The surface that the nanobody covered was a mostly helical patch on a carrier domain-containing protein from Paracoccaceae, where nonpolar side chains lay alongside several charged ones. All structures and binding effects described here were predicted by a model, and none is an experimental finding.

Target sequence: MNVRPAVIAALDKTSGLLDRPSLASLALSGGDFDLSELDIDSLATYEIIMQLEDEFGIDLPPASIASTTTLCDLVDVVARAVQAKP

Starting nanobody: QVQLVETGGGLVQTGGSLRLSCKASGRTSSISSMGWFRQAPGKERDFVAKIFWKDGITTYADSVKGRFTISRDNASNMVYLLMNNLKPEDTAVYYCAAYLRYYDDDGDLVLEAYWGQGTQVTVSS

Predicted starting complex, target first:
């Protein structure tokens, strides 16, 4: 399952990813960027986790998200959680 | 695919108002959000406003908050941008955008962006 579009949608909903033409271009073309570009705070992190947990029926421990620095890192964490789903 | 057609642009004096419309046709059931961007001569395309289709939540660029209102018609796949108290710096080509999220024939989730051709808004002194 390709989880990347759902991760992009969660980032857009909470932090306006697609509102930024240069970041939107990278996101939609399979590119990568540092998540620090999005000014994600603790509330946004919680909302992203909740949205992805609800969408995929998974558990995303905040510690596993805290280790991510790029869009691709986050996509990989979510993809692994989906693959591990009972 | 969606096709997006903007209407409602034109020439207006400072302090005036315009209402832009965007009609989506085609694969409209997959629309996740729609919105507006603008591009002034010699500048990059800038975000103006967006509405999320499922819950109706709206977001705005700081430069237009309190003056512009985005809305949608639930039945017609229309999005509107009401622009009040227009200023010369609002002069730009305004583009409608739609983001689609859907499952393709292979069952994979896809996210795509579509753009209209743009409509000119000119605000005179």

Numbering is sequential along each chain and follows no antibody scheme. Each candidate carried swaps in the nanobody and was compared with the template, the best design up to that point.

Candidate 1 combined Asp108Asn and Leu111Phe in CDR3. Asp108 had grazed target Asn2, while Leu111 had rested against target Pro5, Ile8 and Leu28. Predicted affinity fell sharply. Asn108 made no lasting contact, and Phe111 kept the leucine's partners while adding target Ala9 and Leu18. The ring may have been too bulky, though the contacts alone did not explain the loss.

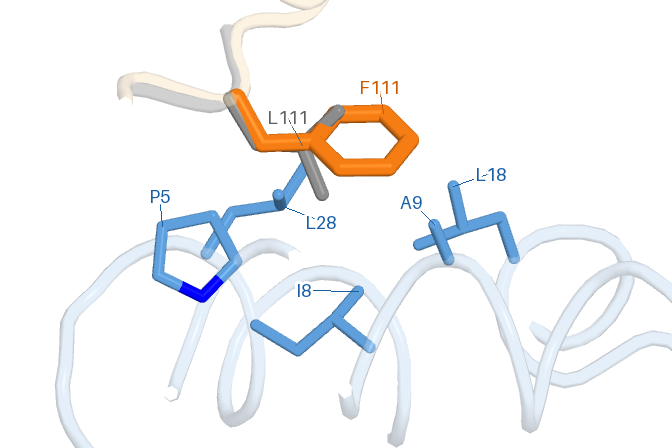
Leu111Phe near target Pro5, Ile8 and Leu28, with the old side chain gray, the new one orange and target residues blue. Throughout, dashed lines are the polar contacts of just the one model drawn; the text follows the consensus of the predictions, so the two can differ.

Candidate 2 carried Lys50Arg in CDR2 and Tyr99Ile in CDR3. Lys50 had formed salt bridges with target Asp12 and Asp19, and Tyr99 had lain against target Leu18, hydrogen-bonding to its backbone. The pair was predicted to bind far worse. Arg50 kept both bridges, but Ile99, lacking a hydroxyl, retained only the packing, and binder Arg101 left target Ala9. The missing hydrogen bond was one plausible cause.

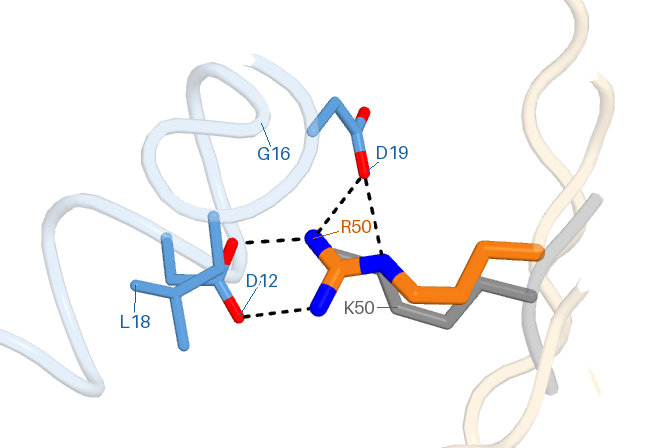
Lys50Arg beside target Asp12 and Asp19.

Candidate 3 joined Phe52Met in CDR2 to Leu111Thr. Phe52 had covered target Asp12 and Lys13, and Leu111 the nonpolar patch around target Ile8. The modelled interface deteriorated severely. No reliable binding arrangement emerged, perhaps because two hydrophobic supports were weakened together.

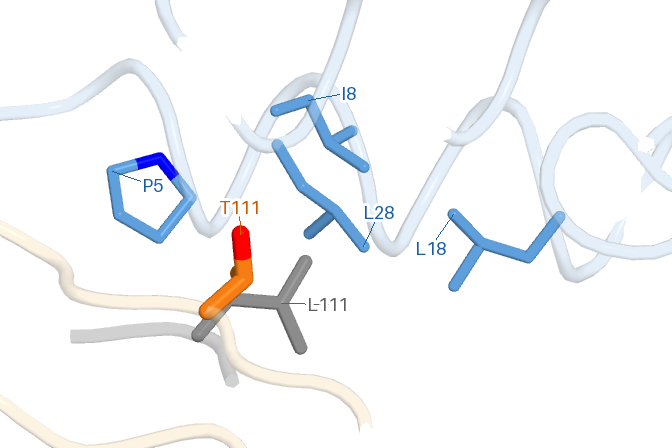
Leu111Thr, overlaid on the template's pose, with target Pro5, Ile8 and Leu28.

In candidate 4, Lys50His replaced the lysine bridging target Asp12 and Asp19, and Arg101Phe replaced a CDR3 arginine that had touched target Ala9 and paired with target Glu55. Predicted binding was much worse. The nanobody docked differently, with His50 hydrogen-bonded to target Ser25 and Phe101 against target Leu18 and Leu28. Losing the salt bridges may have released the original orientation.

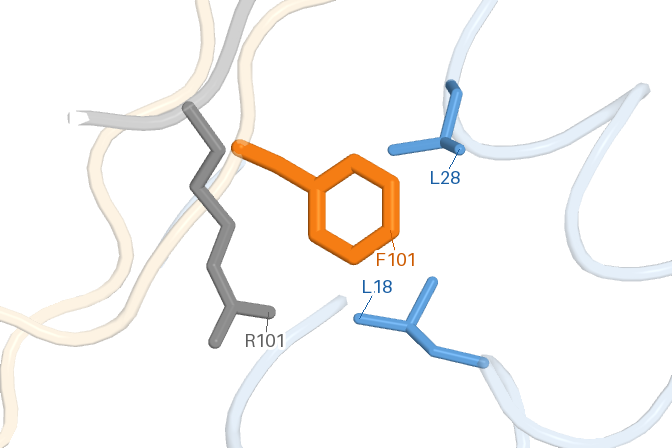
Arg101Phe near target Leu18 and Leu28, with the old binder overlaid on the new pose.

Candidate 5, Phe52Met with Tyr99Met, exchanged the rings that had met target Asp12, Lys13 and Leu18 for flexible chains. This was predicted to destabilize the complex greatly. The binder could not be placed with confidence, so a need for rigid rings remained only a possibility.

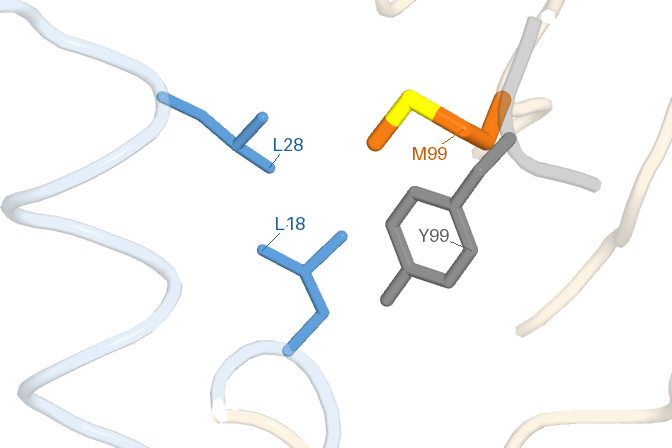
Tyr99Met with target Leu18 and Leu28.

Candidate 6 brought Phe52Val and Leu111Gly to the sites facing target Asp12 and Lys13, and target Pro5, Ile8 and Leu28, respectively. Predicted affinity dropped steeply, and the pose was uncertain. Valine is short and glycine has no side chain, so considerable packing was probably lost.

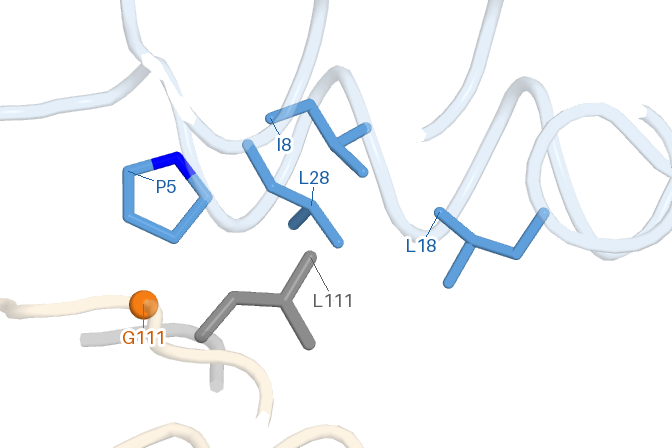
Leu111Gly with target Pro5, Ile8 and Leu28.

Candidate 7 paired Tyr99Trp with Asp108Asn, where the tyrosine had bonded to the backbone of target Leu18 and the aspartate had brushed target Asn2. It was predicted to bind worse. Trp99 still leaned on Leu18 without the hydrogen bond, and Asn108 had no stable partner. A large ring may have replaced part of what tyrosine supplied.

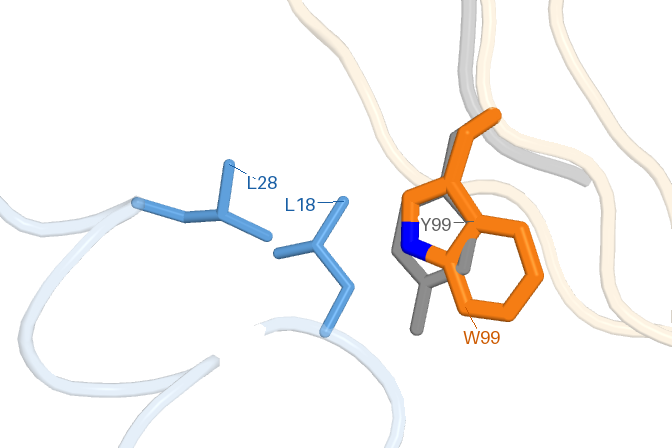
Tyr99Trp beside target Leu18 and Leu28.

Candidate 8 made two CDR2 swaps, Lys50Tyr and Asp55Tyr. Lys50 had paired with target Asp12 and Asp19, and Asp55 with target Lys13. The combination was predicted to be very harmful. No dependable pose was found, plausibly because neutral rings could not replace the complementary charges.

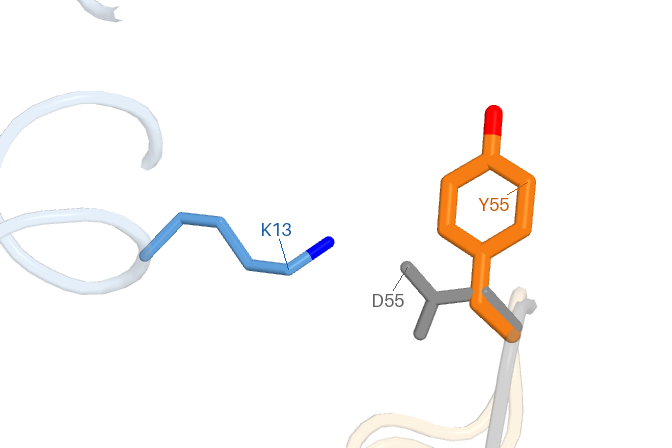
Asp55Tyr, overlaid on the template's pose, with target Lys13.

In candidate 9, Asp55Tyr and Tyr99Met altered the partners of target Lys13 and Leu18. Computed binding became far weaker. The geometry was unresolved, but the new side chains were chemically unsuited to rebuilding the salt bridge and backbone hydrogen bond.

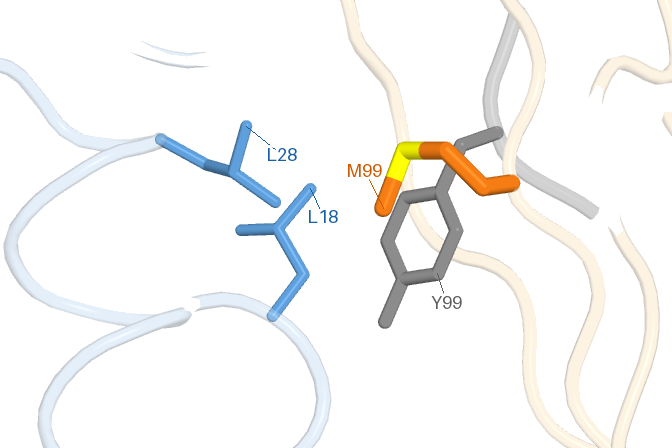
Tyr99Met near target Leu18 and Leu28.

Candidate 10 combined Asp55Ser, at the bridge to target Lys13, with Val110Leu, at a CDR3 position that had skimmed target Pro5. The modelled interface deteriorated greatly. Ser55 held no steady contact, while Leu110 remained as peripheral as valine, making the lost charge pair the likelier cause.

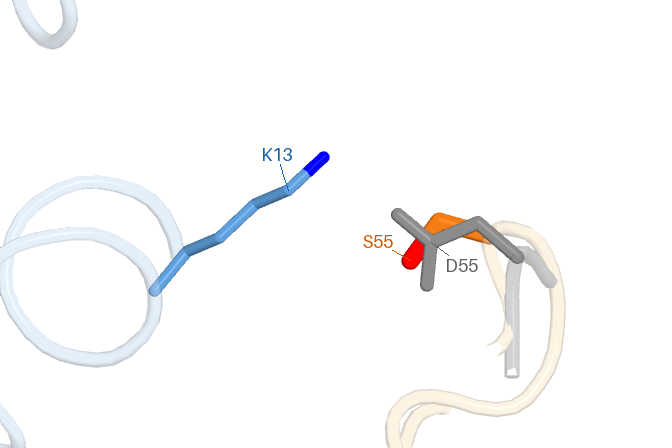
Asp55Ser beside target Lys13.

Candidate 11 carried Phe52Pro and Arg101Ser. The ring had lain over target Asp12 and Lys13, and the arginine had reached target Ala9 and Glu55. A large fall in predicted affinity followed. Neither new residue engaged the target, and binder Asp55 lost its bridge to Lys13, possibly because proline distorted CDR2. New contacts from binder Phe37 to target Pro21 and binder Tyr103 to target Glu55 evidently did not compensate.

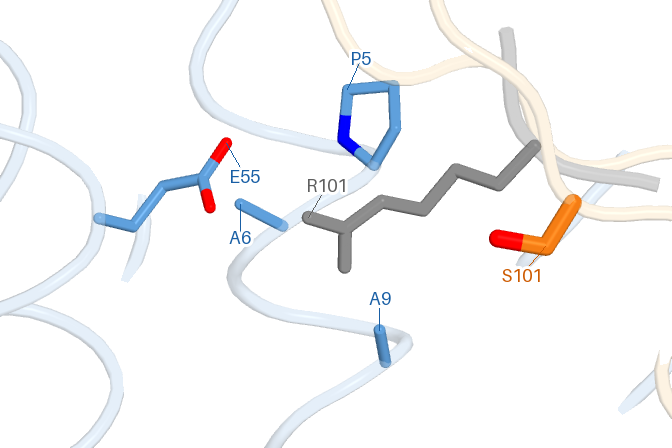
Arg101Ser with target Ala9 and Glu55.

Candidate 12 introduced Ser32Tyr and Ser33Arg in CDR1, where neither serine had made lasting contact. It was predicted to bind better and became the template. Tyr32 packed against target Ala9 and Asp12, hydrogen-bonding to the Ala9 backbone and to Asp12. Arg33 bridged target Asp12 and Asp19 and touched target Leu18, while binder Lys50 kept only its Asp19 bridge. Binder Phe37 and Tyr99 also gained target Pro21 and Leu28, respectively, although binder Arg101 left Ala9. The longer side chains probably filled a gap that serines could not span.

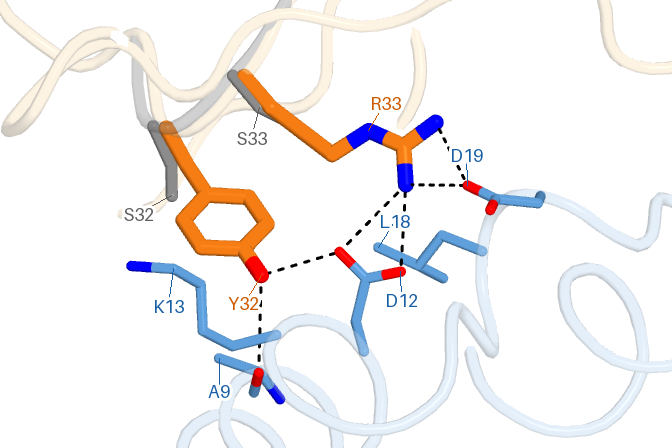
Ser32Tyr and Ser33Arg with target Ala9, Asp12, Leu18 and Asp19.

Candidate 13 took Asp55Ser and Ile57Leu in CDR2. Asp55 had paired with target Lys13, which Ile57 had only grazed. Predicted affinity fell. Neither replacement held on to the target, binder Leu111 lost target Pro5, and binder Tyr32 gained contact with Lys13. As in candidate 10, the missing salt bridge was a likely contributor.

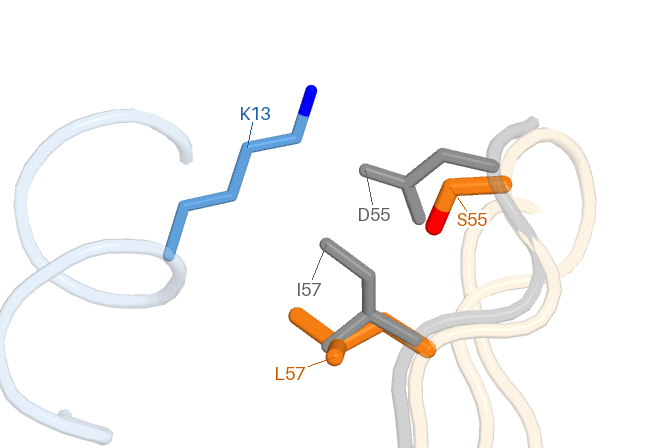
Asp55Ser and Ile57Leu near target Lys13.

Candidate 14 combined Tyr32Ser and Arg101Ser, replacing residues that had bonded to target Ala9 and Asp12, and to target Glu55, respectively. The swaps were predicted to destabilize the complex strongly. Both serines lacked stable partners, and binder Phe52 slipped off target Lys13. Serine was presumably too short at these sites, though the blame could not be divided.

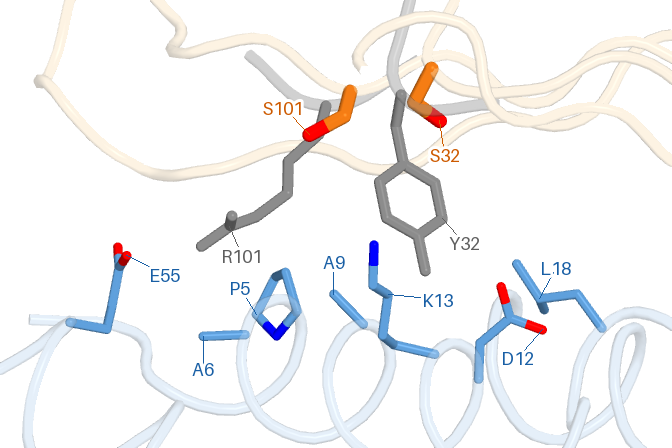
Tyr32Ser and Arg101Ser with target Ala9, Asp12 and Glu55.

In candidate 15, Tyr32Leu and Arg33Ser changed the CDR1 pair that had engaged target Ala9, Asp12, Leu18 and Asp19. The result was predicted to bind worse. Leu32 scarcely reached Ala9, and Ser33 made no persistent contact. Binder Lys50 and Phe52 regained Asp12, which may have cushioned the loss.

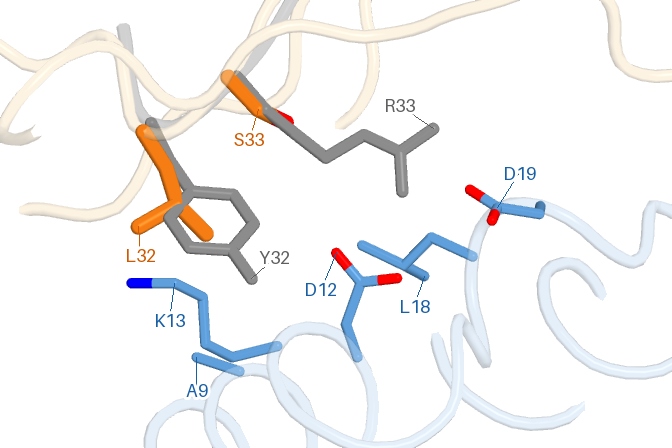
Tyr32Leu and Arg33Ser with target Ala9, Asp12 and Asp19.

Candidate 16 carried Phe52Tyr and Arg101Leu. In the template, Phe52 had rested on target Lys13 and Arg101 had bridged to target Glu55. Predicted affinity rose, and both swaps were carried forward. Tyr52 packed against Lys13 and target Asp12 and hydrogen-bonded to Asp12, including its backbone. Leu101 met target Pro5, while binder Tyr103 formed a hydrogen bond to Glu55. Either the added hydroxyl or the new nonpolar contact could have supplied the gain.

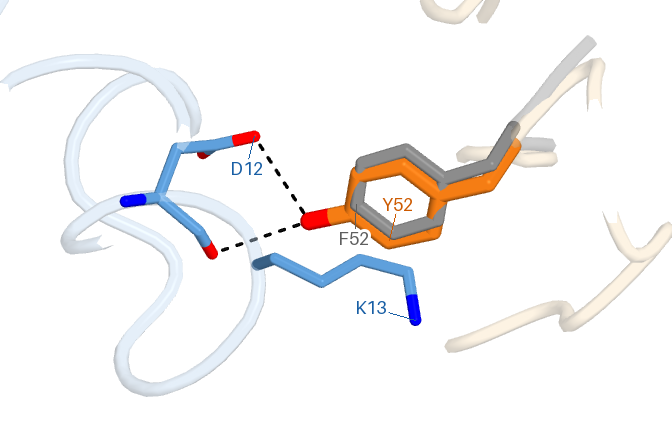
Phe52Tyr beside target Asp12 and Lys13.

Candidate 17 paired Tyr32Lys with Leu109Glu in CDR3. Tyr32 had held target Ala9 and Asp12, and Leu109 had covered target Pro5 and Ala6. Together they were predicted to be severely harmful. Lys32 found no steady partner, and Glu109 kept Pro5 but lay near target Glu55. Repulsion between the acids probably compounded the loss of the ring.

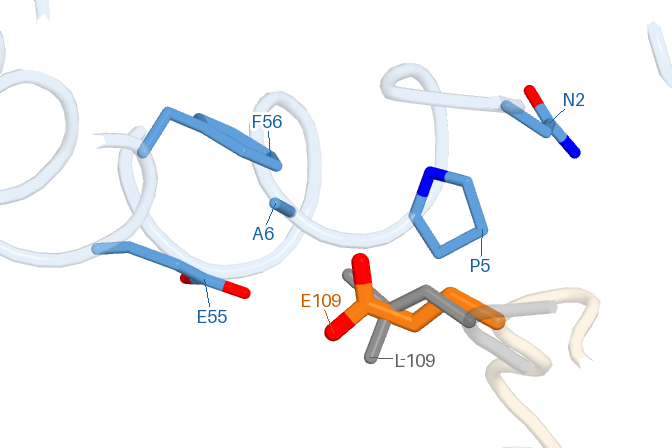
Leu109Glu with target Pro5, Ala6 and Glu55.

Candidate 18 combined Tyr52Phe, at the ring hydrogen-bonded to target Asp12, with Ala113Arg, at a CDR3 site that had just reached target Leu28. Predicted binding was essentially unchanged, and the template stayed. Phe52 kept only target Lys13, and binder Tyr99 lost Leu28. Arg113 lay against Leu28 and hydrogen-bonded to target Ser25 and the backbone of target Pro21. Gains may have offset losses, or both swaps may have mattered little.

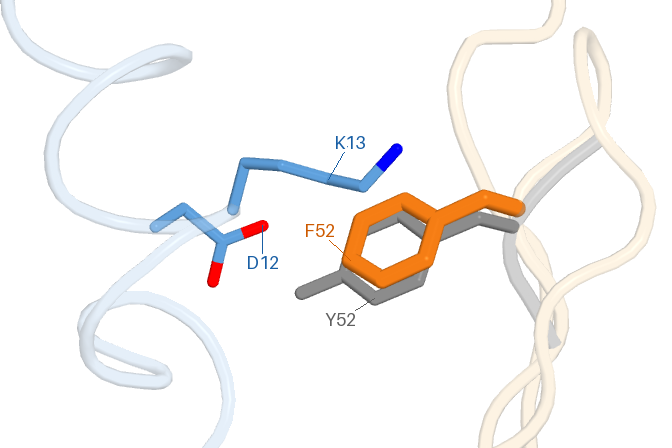
Tyr52Phe beside target Asp12 and Lys13.

Candidate 19 made the swaps Arg33Pro and Tyr99Arg. Arg33 had bridged target Asp12 and Asp19, and Tyr99 had contacted target Leu18 and Leu28. The modelled interface deteriorated sharply. Arg99 took over both bridges and kept the Leu18 backbone bond, but Pro33 made no stable contact, and binder Tyr32 lost its bond to target Ala9 and its packing against Asp12. Proline may have disturbed CDR1 in a way that relocating the charge could not repair.

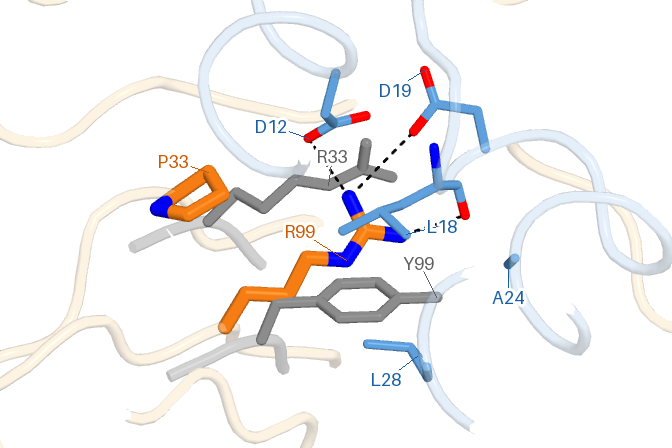
Arg33Pro and Tyr99Arg with target Asp12, Leu18, Asp19 and Leu28.

The best design overall was candidate 16, carrying Ser32Tyr, Ser33Arg, Phe52Tyr and Arg101Leu. It was predicted to bind far better than the starting nanobody, with a confidently modelled interface.

Final sequence: QVQLVETGGGLVQTGGSLRLSCKASGRTSSIYRMGWFRQAPGKERDFVAKIYWKDGITTYADSVKGRFTISRDNASNMVYLLMNNLKPEDTAVYYCAAYLLYYDDDGDLVLEAYWGQGTQVTVSS

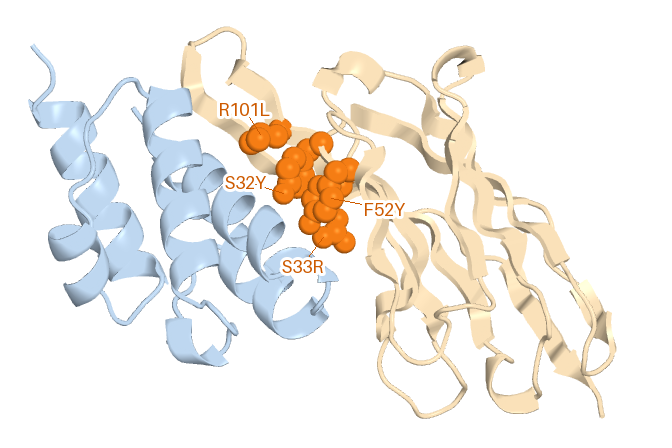
The final complex, with the target pale blue, the binder pale orange and side chains that differ from the start as orange spheres.

The predictions favored a binder that matched the target's charges, with Arg33 facing target Asp12 and Asp19, Lys50 and the framework rings Phe37 and Phe47 around Asp19, and Asp55 opposite target Lys13. They also favored tyrosines at binder positions 32 and 99, which combined packing with hydrogen bonds to the target backbone, and an aromatic ring at 52. Binder leucines at 101, 109 and 111 suited the nonpolar patch of target Pro5, Ala6, Ile8 and Leu28, with binder Tyr103 serving target Glu55.

Because swaps always came in pairs, these single-position preferences remained inferences. The predictions argued against removing the rings at binder positions 32, 52 or 99, neutralizing 50 or 55, shrinking or enlarging Leu111, placing an acid at 109, and putting proline at 33 or 52.